Side-chain replacements in a minibinder against a hemerythrin-like protein

The target is a hemerythrin-like domain-containing protein from Gammaproteobacteria. Its site is a mostly helical surface, with some loop residues, where hydrophobic side chains lie among polar and charged ones.

Target sequence: MSVKYTYWEWNNSLSLGISAIDSQHRRIVDYINELETARIANDKIGISQVLIGLIDYTMTHFAFEEELMQLGDYPYLNAHRQSHESFTKRINHYVEQHENGVDISRKLLSELKLWLSEHISRDDKHYVPYVKKCITQDWLSNTLAKFSTLNMFSLNN

The binder has 77 residues and meets this surface with two helices.

Starting binder sequence: NLEKKAILLKIKMDVAQRNHEWMMEQAAQLIEEFENMSEKAAKRLIKFIERISKRFKKRFNKLERKYKKVKKELKKQ

Predicted complex (target, then binder):
């Protein structure tokens, strides 16, 4: 063995200051570490579970970010969506290769860590002022009540 | 291999269910963090949450249909 894999540790330099988004990024970091754990164990079913979970979660996370960017009227939303779509296509390709028996988990780990570090540090930080400006604007007192009522109806069905 | 395909589809269904549950918890956290947002922004966020829930239901139903089709083909073997 030439190099030990170091698990990716969450640190505050990755924080955007929007707790829901920081939690989603942290969960993606957890998925990447779970993939390494499954790889070390040579657990082919576990690798499949983590890859499938990672792609589903990442696609939903990107949709969540894009809605926040739209909420904040972020002017570069279209370019940001294209970056998300490109990465999603790449991840889907790796999942397909794994389903066909190709071992790609080490290559995927390297690409995911690099992409996420650069994307968060460079691209995601640009939308933060737009979203935070929207958050700090005056708020009508009953908005949480409307969400709670709708959430109970939508989630329970 | 139809058996392997059925296992993978079942995994995808289970994962979709768990990620949906987690995302709804994150949406609740977002609402709490954004309690000072405008009424217009809150309505857009609520519609976003409805769209995510519908997307999950549509994706889960599609996976379930594929799973049932594979199970039917396995009976023919």
């Amino acid at each position: 063995m030439s190099v030990k894999y170091t698990y990716w540790e969450w640190n505050n330099s990755l924080s955007l200051g929007i707790s829901a988004i920081d939690s989603q990024h942290r969960r993606i970091v957890d998925y990447i570490n779970e993939l390494e754990t499954a790889r070390i164990a040579n657990d082919k079913i576990g690798i499949s579970q983590v890859l499938i979970g990672l792609i589903d979660y990442t696609m939903t996370h990107f949709a969540f970010e894009e809605e926040l960017m739209q909420l904040g009227d972020y002017p570069y939303l279209n370019a940001h969506r294209q970056s998300h779509e490109s990465f999603t296509k790449r991840i889907n390709h790796y999942v397909e290769q794994h389903e066909n028996g190709v071992d790609i988990s080490r290559k995927l780990l390297s690409e995911l860590k690099l992409w996420l570090s650069e994307h968060i540090s460079r691209d995601d930080k640009h939308y933060v002022p737009y979203v935070k400006k929207c958050i700090t604007q005056d708020w009508l007192s009953n908005t949480l009540a409307k969400f709670s009522t709708l959430n109970m109806f939508s989630l329970n069905n | 291999n139809l058996e392997k395909k059925a296992i993978l589809l079942k995994i995808k269904m289970d994962v979709a269910q768990r990620n949906h549950e987690w995302m709804m918890e994150q949406a609740a956290q977002l609402i709490e963090e954004f309690e000072n947002m405008s009424e217009k922004a809150a309505k857009r966020l609520i519609k976003f949450i409805e769209r995510i829930s519908k997307r999950f239901k549509k994706r889960f139903n599609k996976l379930e249909r594929k799973y049932k089709k594979v199970k039917k083909e396995l009976k023919k073997q």

Nothing here is measured at the bench: all structures and outcomes are computed. Each mutant is made from the best design so far, called the baseline, and is compared with it.

Mutant K12E. Predicted outcome: gain of affinity. On the binder's first helix, lysine and glutamate both rest against target I52, so the local contact does not explain the benefit of reversing the charge. Elsewhere, binder Q17 and H20 now reach target L155, and binder Q26 gains a hydrogen bond to target Y57, which suggests an indirect effect on how the helix sits. K12E enters the baseline.

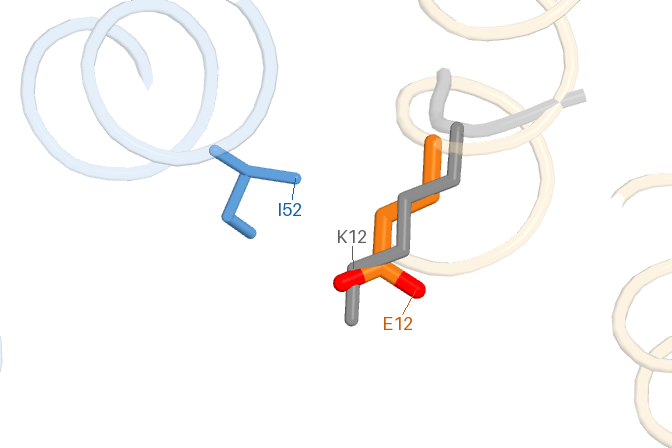
K12E beside target I52, with the old binder laid onto the new pose; the old side chain is gray, the new one orange and target residues blue. Throughout, dashed lines are the polar contacts of just the one model drawn; the text follows the consensus of the predictions, so the two can differ.

If I52L is made, binding to the target is likely to be poorer. Binder I52, on the second helix, lies against target T60 and F64, whereas leucine keeps only F64. The binder shifts, gaining contacts with target A20 and L71 but losing packing against Q24 and L155. The two side chains are the same size, so the position of the branch probably matters to the fit. Isoleucine stays.

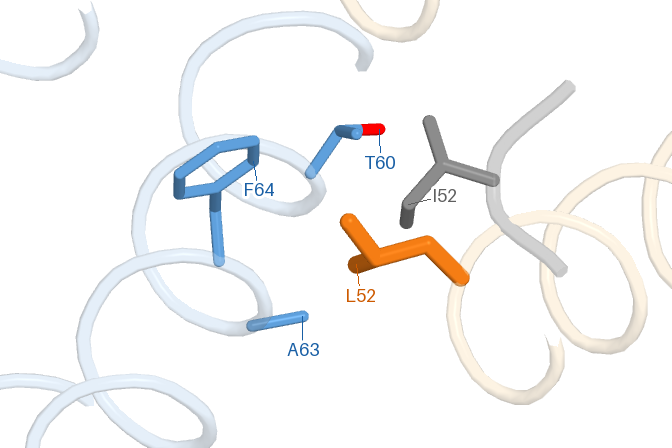
I52L with target T60, A63 and F64.

Once R59I is introduced, the modelled interaction weakens sharply. Binder R59, on the second helix, forms a salt bridge with target D56. Isoleucine is short and uncharged and cannot supply that pairing. The mutant has no reliable placement on the target, so the lost bridge is a likely cause inferred from the baseline alone. Arginine is retained.

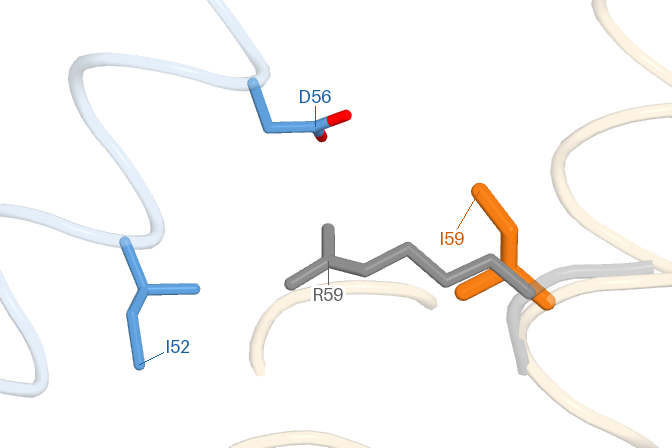
R59I laid onto the earlier design's pose, with target I52 and D56.

If I52K is introduced into the binder, binding is expected to weaken greatly. No trustworthy complex emerges. In the baseline, this second-helix isoleucine covers target T60 and the ring of F64, and lysine would presumably bury a charge there without a partner. Together with the leucine result, this suggests that the position is sensitive to shape and more sensitive still to charge. The baseline is unchanged.

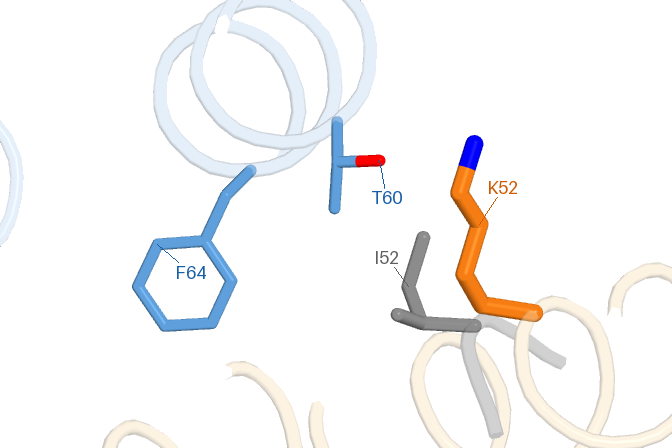
I52K with target T60 and F64.

Mutant L45M. Predicted outcome: loss of affinity. Binder L45, on the second helix, only grazes target L71, and the longer methionine makes fuller contact with it. However, binder Q17 leaves target L155, binder Q29 loses a hydrogen bond to target S23, and binder R44 loses a salt bridge with target E67. These losses appear to outweigh the closer local packing, and leucine is kept.

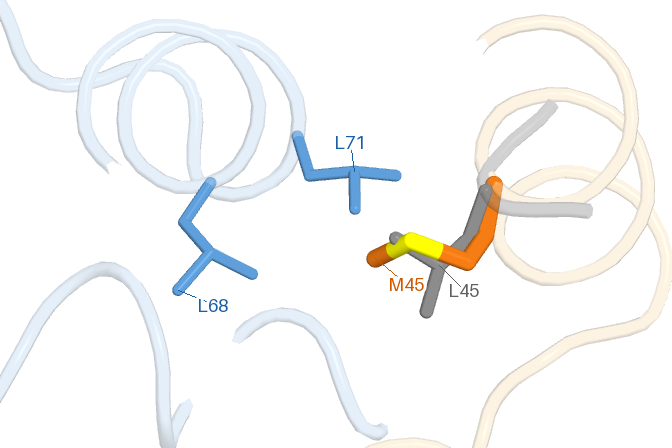
L45M with target L68 and L71.

If N19Q is made, binding is likely to be much poorer. From the first helix, binder N19 hydrogen bonds to target Y31, D56 and the backbone of G53 while lying against Y57. Glutamine carries the same amide one carbon farther out, and the mutant cannot be placed with confidence. Hydrogen bonds depend on distance and angle, so an amide serving three partners probably has little freedom to move. Asparagine stays.

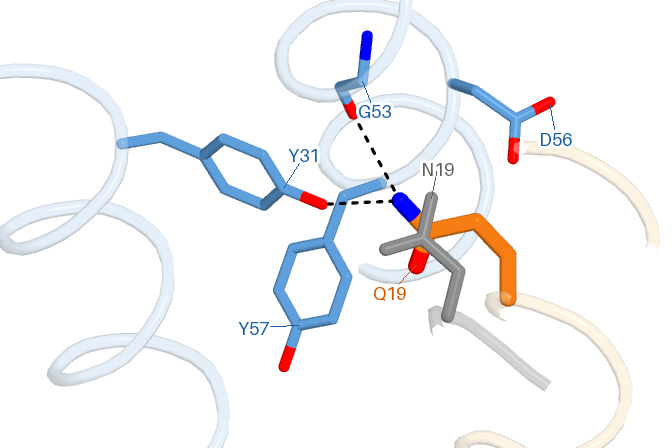
N19Q with target Y31, G53, D56 and Y57.

Once F56Y is introduced, the predicted interaction strengthens greatly. Binder F56, on the second helix, rests on target T60. Tyrosine keeps the aromatic ring and adds a hydroxyl, and it hydrogen bonds to both target D56 and T60 while packing against D56. The backbone of binder M37 also gains a hydrogen bond to target W139. The likely benefit is that the hydroxyl satisfies two polar groups that phenylalanine cannot. F56Y joins K12E in the baseline.

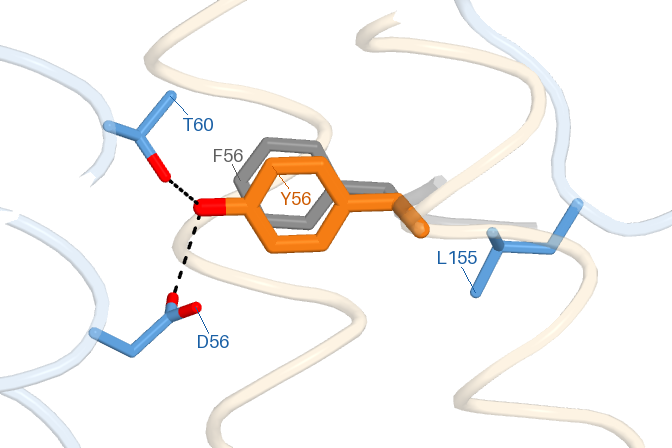
F56Y with target D56, T60 and L155.

If W22F is introduced into the binder, binding is predicted to weaken. Binder W22, on the first helix, spans target R27, Y31 and Y57. Phenylalanine keeps R27 and Y57 but falls short of Y31, and binder K57 loses a hydrogen bond to the backbone of target N151. This patch seems to suit the broader indole ring, and tryptophan remains.

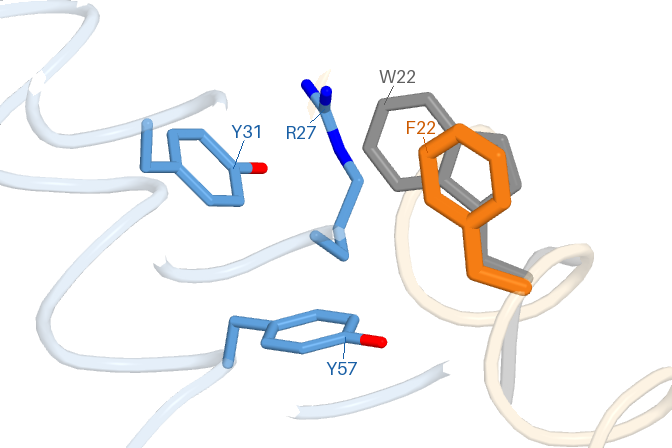
W22F with target R27, Y31 and Y57.

Mutant E33T. Predicted outcome: a large loss of affinity. Binder E33, late in the first helix, lies against target I18 and S19 and hydrogen bonds to the S19 backbone. Threonine only brushes target S19 and I135. Farther off, binder H20 and I49 lose their contacts with target M152, as does binder M24 with target F153. Threonine is probably too short to reach the backbone, and its beta branch is also less favorable in a helix. It is not carried forward.

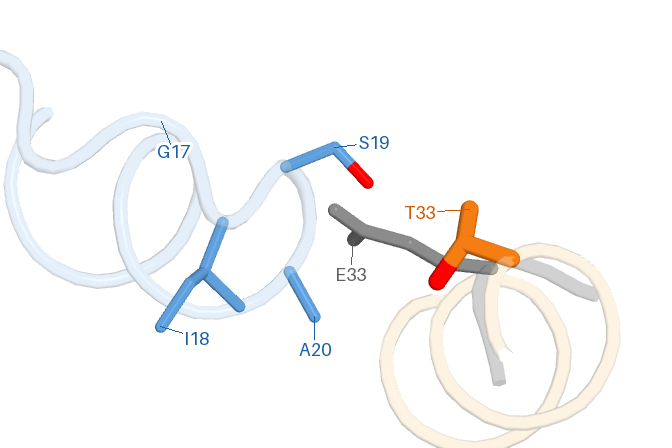
E33T with target G17, I18, S19 and A20.

If Q26W is made, binding is likely to be far poorer. Binder Q26, on the first helix, touches target S23 and Q24 and hydrogen bonds to Y57. Tryptophan keeps a bond to Y57 and lies against Q24, Y57 and T60. Yet binder M23 loses target H61 and F64, and binder A27 also loses F64, although binder L45 gains it. The bulky ring seems to make room for itself at its neighbors' expense. The baseline is unchanged.

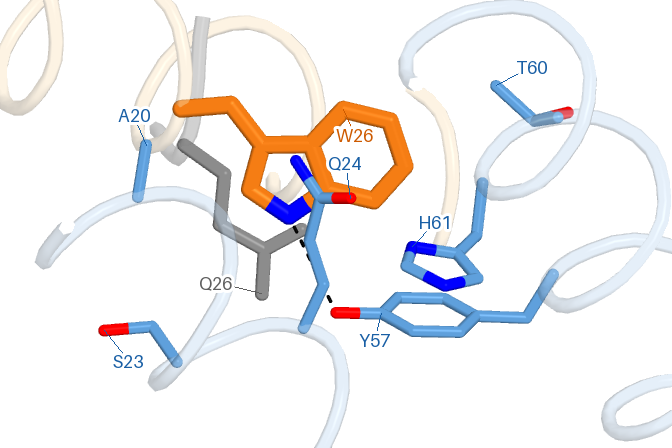
Q26W with target A20, S23, Q24, Y57, T60 and H61.

Once L30N is introduced, the computed interaction weakens severely. Binder L30, on the first helix, sits in a hydrophobic patch formed by target A20, F64 and L68. With asparagine there, no dependable bound arrangement is found. A smaller, polar side chain would plausibly fill the patch poorly and give up its water for little return. Leucine stays.

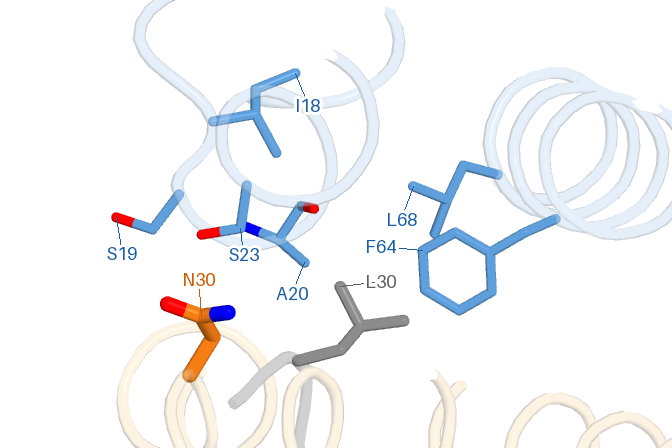
L30N with target I18, S19, A20, S23, F64 and L68.

If E33M is introduced into the binder, binding is expected to weaken. Methionine keeps contact with target I18 and reaches I135, but gives up glutamate's packing and backbone hydrogen bond at S19. The neighboring binder F34 also loses target I18. The penalty is smaller than with threonine, which suggests that a long side chain recovers part of the fit while the polar link to S19 still matters. Glutamate is retained.

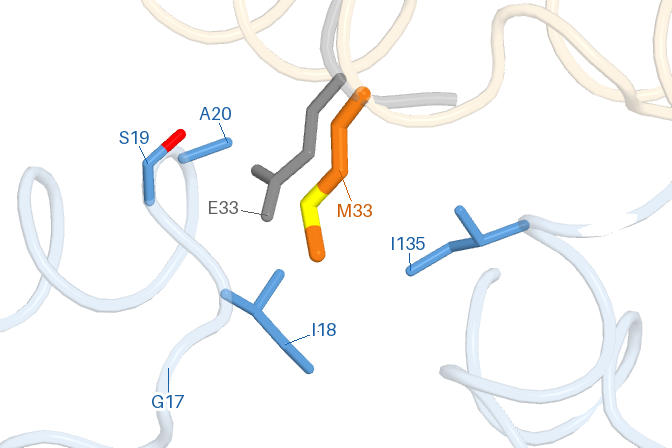
E33M with target G17, I18, S19, A20 and I135.

Mutant Q26E. Predicted outcome: gain of affinity. Glutamate has nearly the shape of glutamine, and it keeps the packing against target Q24 and the hydrogen bond to Y57, though not the contact with S23. It adds a hydrogen bond to target Q24 and a salt bridge with R27, and binder E25 now pairs with that arginine too. The bond from the binder M37 backbone to target W139 disappears, but the better charge match apparently outweighs it. The baseline becomes K12E/Q26E/F56Y.

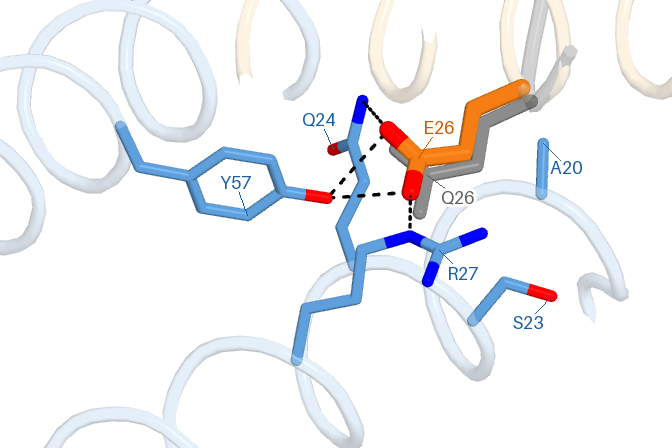
Q26E with target A20, S23, Q24, R27 and Y57.

If L30I is made, binding is likely to be poorer. Isoleucine touches the same target residues as leucine, A20, F64 and L68, so its own contacts do not explain the drop. Binder E26 loses its hydrogen bond to target Q24, and binder I52 comes off target F64. Branching nearer the backbone may alter how the helices settle, though the cost is less than with polar asparagine. Leucine is kept.

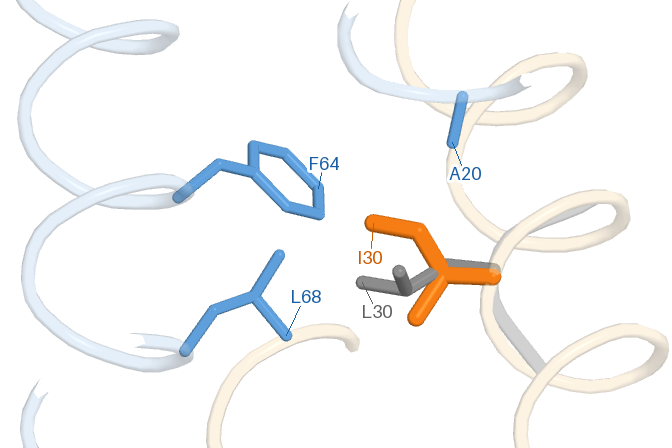
L30I with target A20, F64 and L68.

Once M23K is introduced, the modelled interaction weakens greatly. Binder M23, on the first helix, nests among target Y57, T60, H61 and F64. Lysine keeps these neighbors, adds target Q24, and hydrogen bonds to T60 and the backbone of Y57. Binder Y56 also gains packing against target T60. The contacts alone do not account for the loss. A likely cause is burial of lysine's charge without an acidic partner, a cost that hydrogen bonds may not repay. Methionine stays.

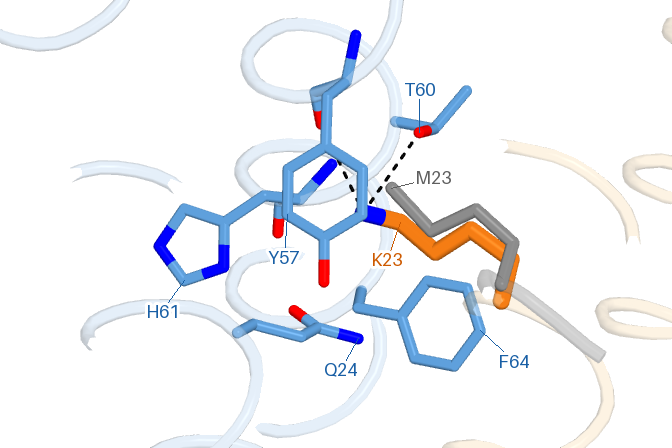
M23K with target Q24, Y57, T60, H61 and F64.

If F48Y is introduced into the binder, binding is predicted to weaken sharply. Binder F48, on the second helix, lies across target A63, F64 and E67. Tyrosine does the same and adds a hydrogen bond to the F64 backbone. Meanwhile binder M23 and A27 lose target F64, and binder R18 loses its packing against target Y31. In contrast to binder position 56, accommodating a hydroxyl here appears to disturb the surrounding fit. Phenylalanine remains.

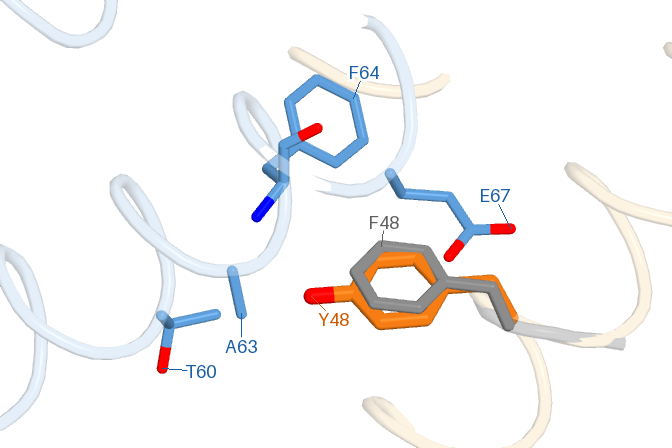
F48Y with target T60, A63, F64 and E67.

Mutant E26R. Predicted outcome: a large loss of affinity. Binder E26 pairs with target R27 and hydrogen bonds to Q24 and Y57, and with arginine in its place the binder has no convincing position on the target. A longer, positive side chain would probably repel R27 and crowd the site. That reading agrees with the results for glutamate and tryptophan. Glutamate is retained.

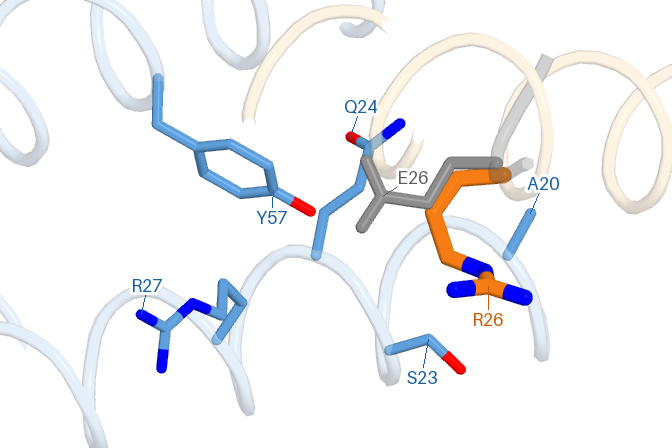
E26R with target A20, S23, Q24, R27 and Y57.

The best design overall is K12E/Q26E/F56Y. It is predicted to bind far better than the starting binder, and its interface is modelled with confidence.

Final binder sequence: NLEKKAILLKIEMDVAQRNHEWMMEEAAQLIEEFENMSEKAAKRLIKFIERISKRYKKRFNKLERKYKKVKKELKKQ

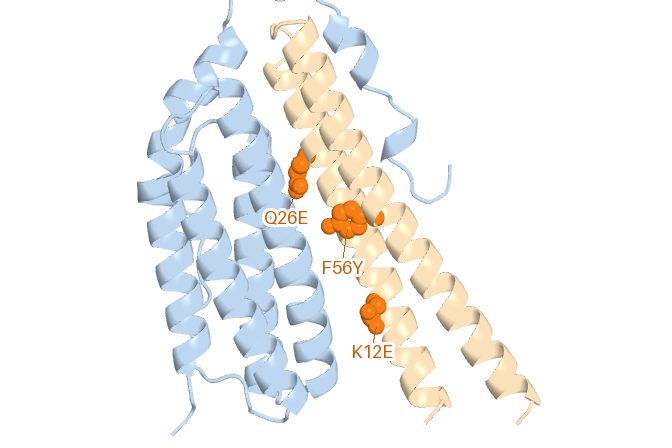
The whole final complex, with the target pale blue, the binder pale orange and the side chains of K12E/Q26E/F56Y as orange spheres.

Against this target, the predictions favor a closely fitted hydrophobic center around target F64. The binder supplies it with methionine at 23, leucine at 30, phenylalanine at 48 and isoleucine at 52. Nearby, tryptophan at binder position 22 is broad enough to cover target R27, Y31 and Y57.

Around that center, they favor polar groups of matching reach and charge. Target D56 is met by the short amide of binder N19, the hydroxyl of binder Y56 and the positive charge of binder R59. Glutamate at binder position 26 complements target Q24, R27 and Y57, and glutamate at 33 reaches the backbone of target S19. Glutamate is also preferred to lysine at binder position 12, for reasons its own contact leaves open.

The changes to avoid, on these predictions, are charged or polar groups in the hydrophobic center, bulk or positive charge at binder position 26, a longer amide at 19, a smaller ring at 22, and removal of the charged side chains at 33 and 59. Even exchanging leucine and isoleucine at 30 or 52 is disfavored. Added local contacts, as with M23K, L45M and F48Y, appear not to help when they bury a charge or loosen the rest of the interface.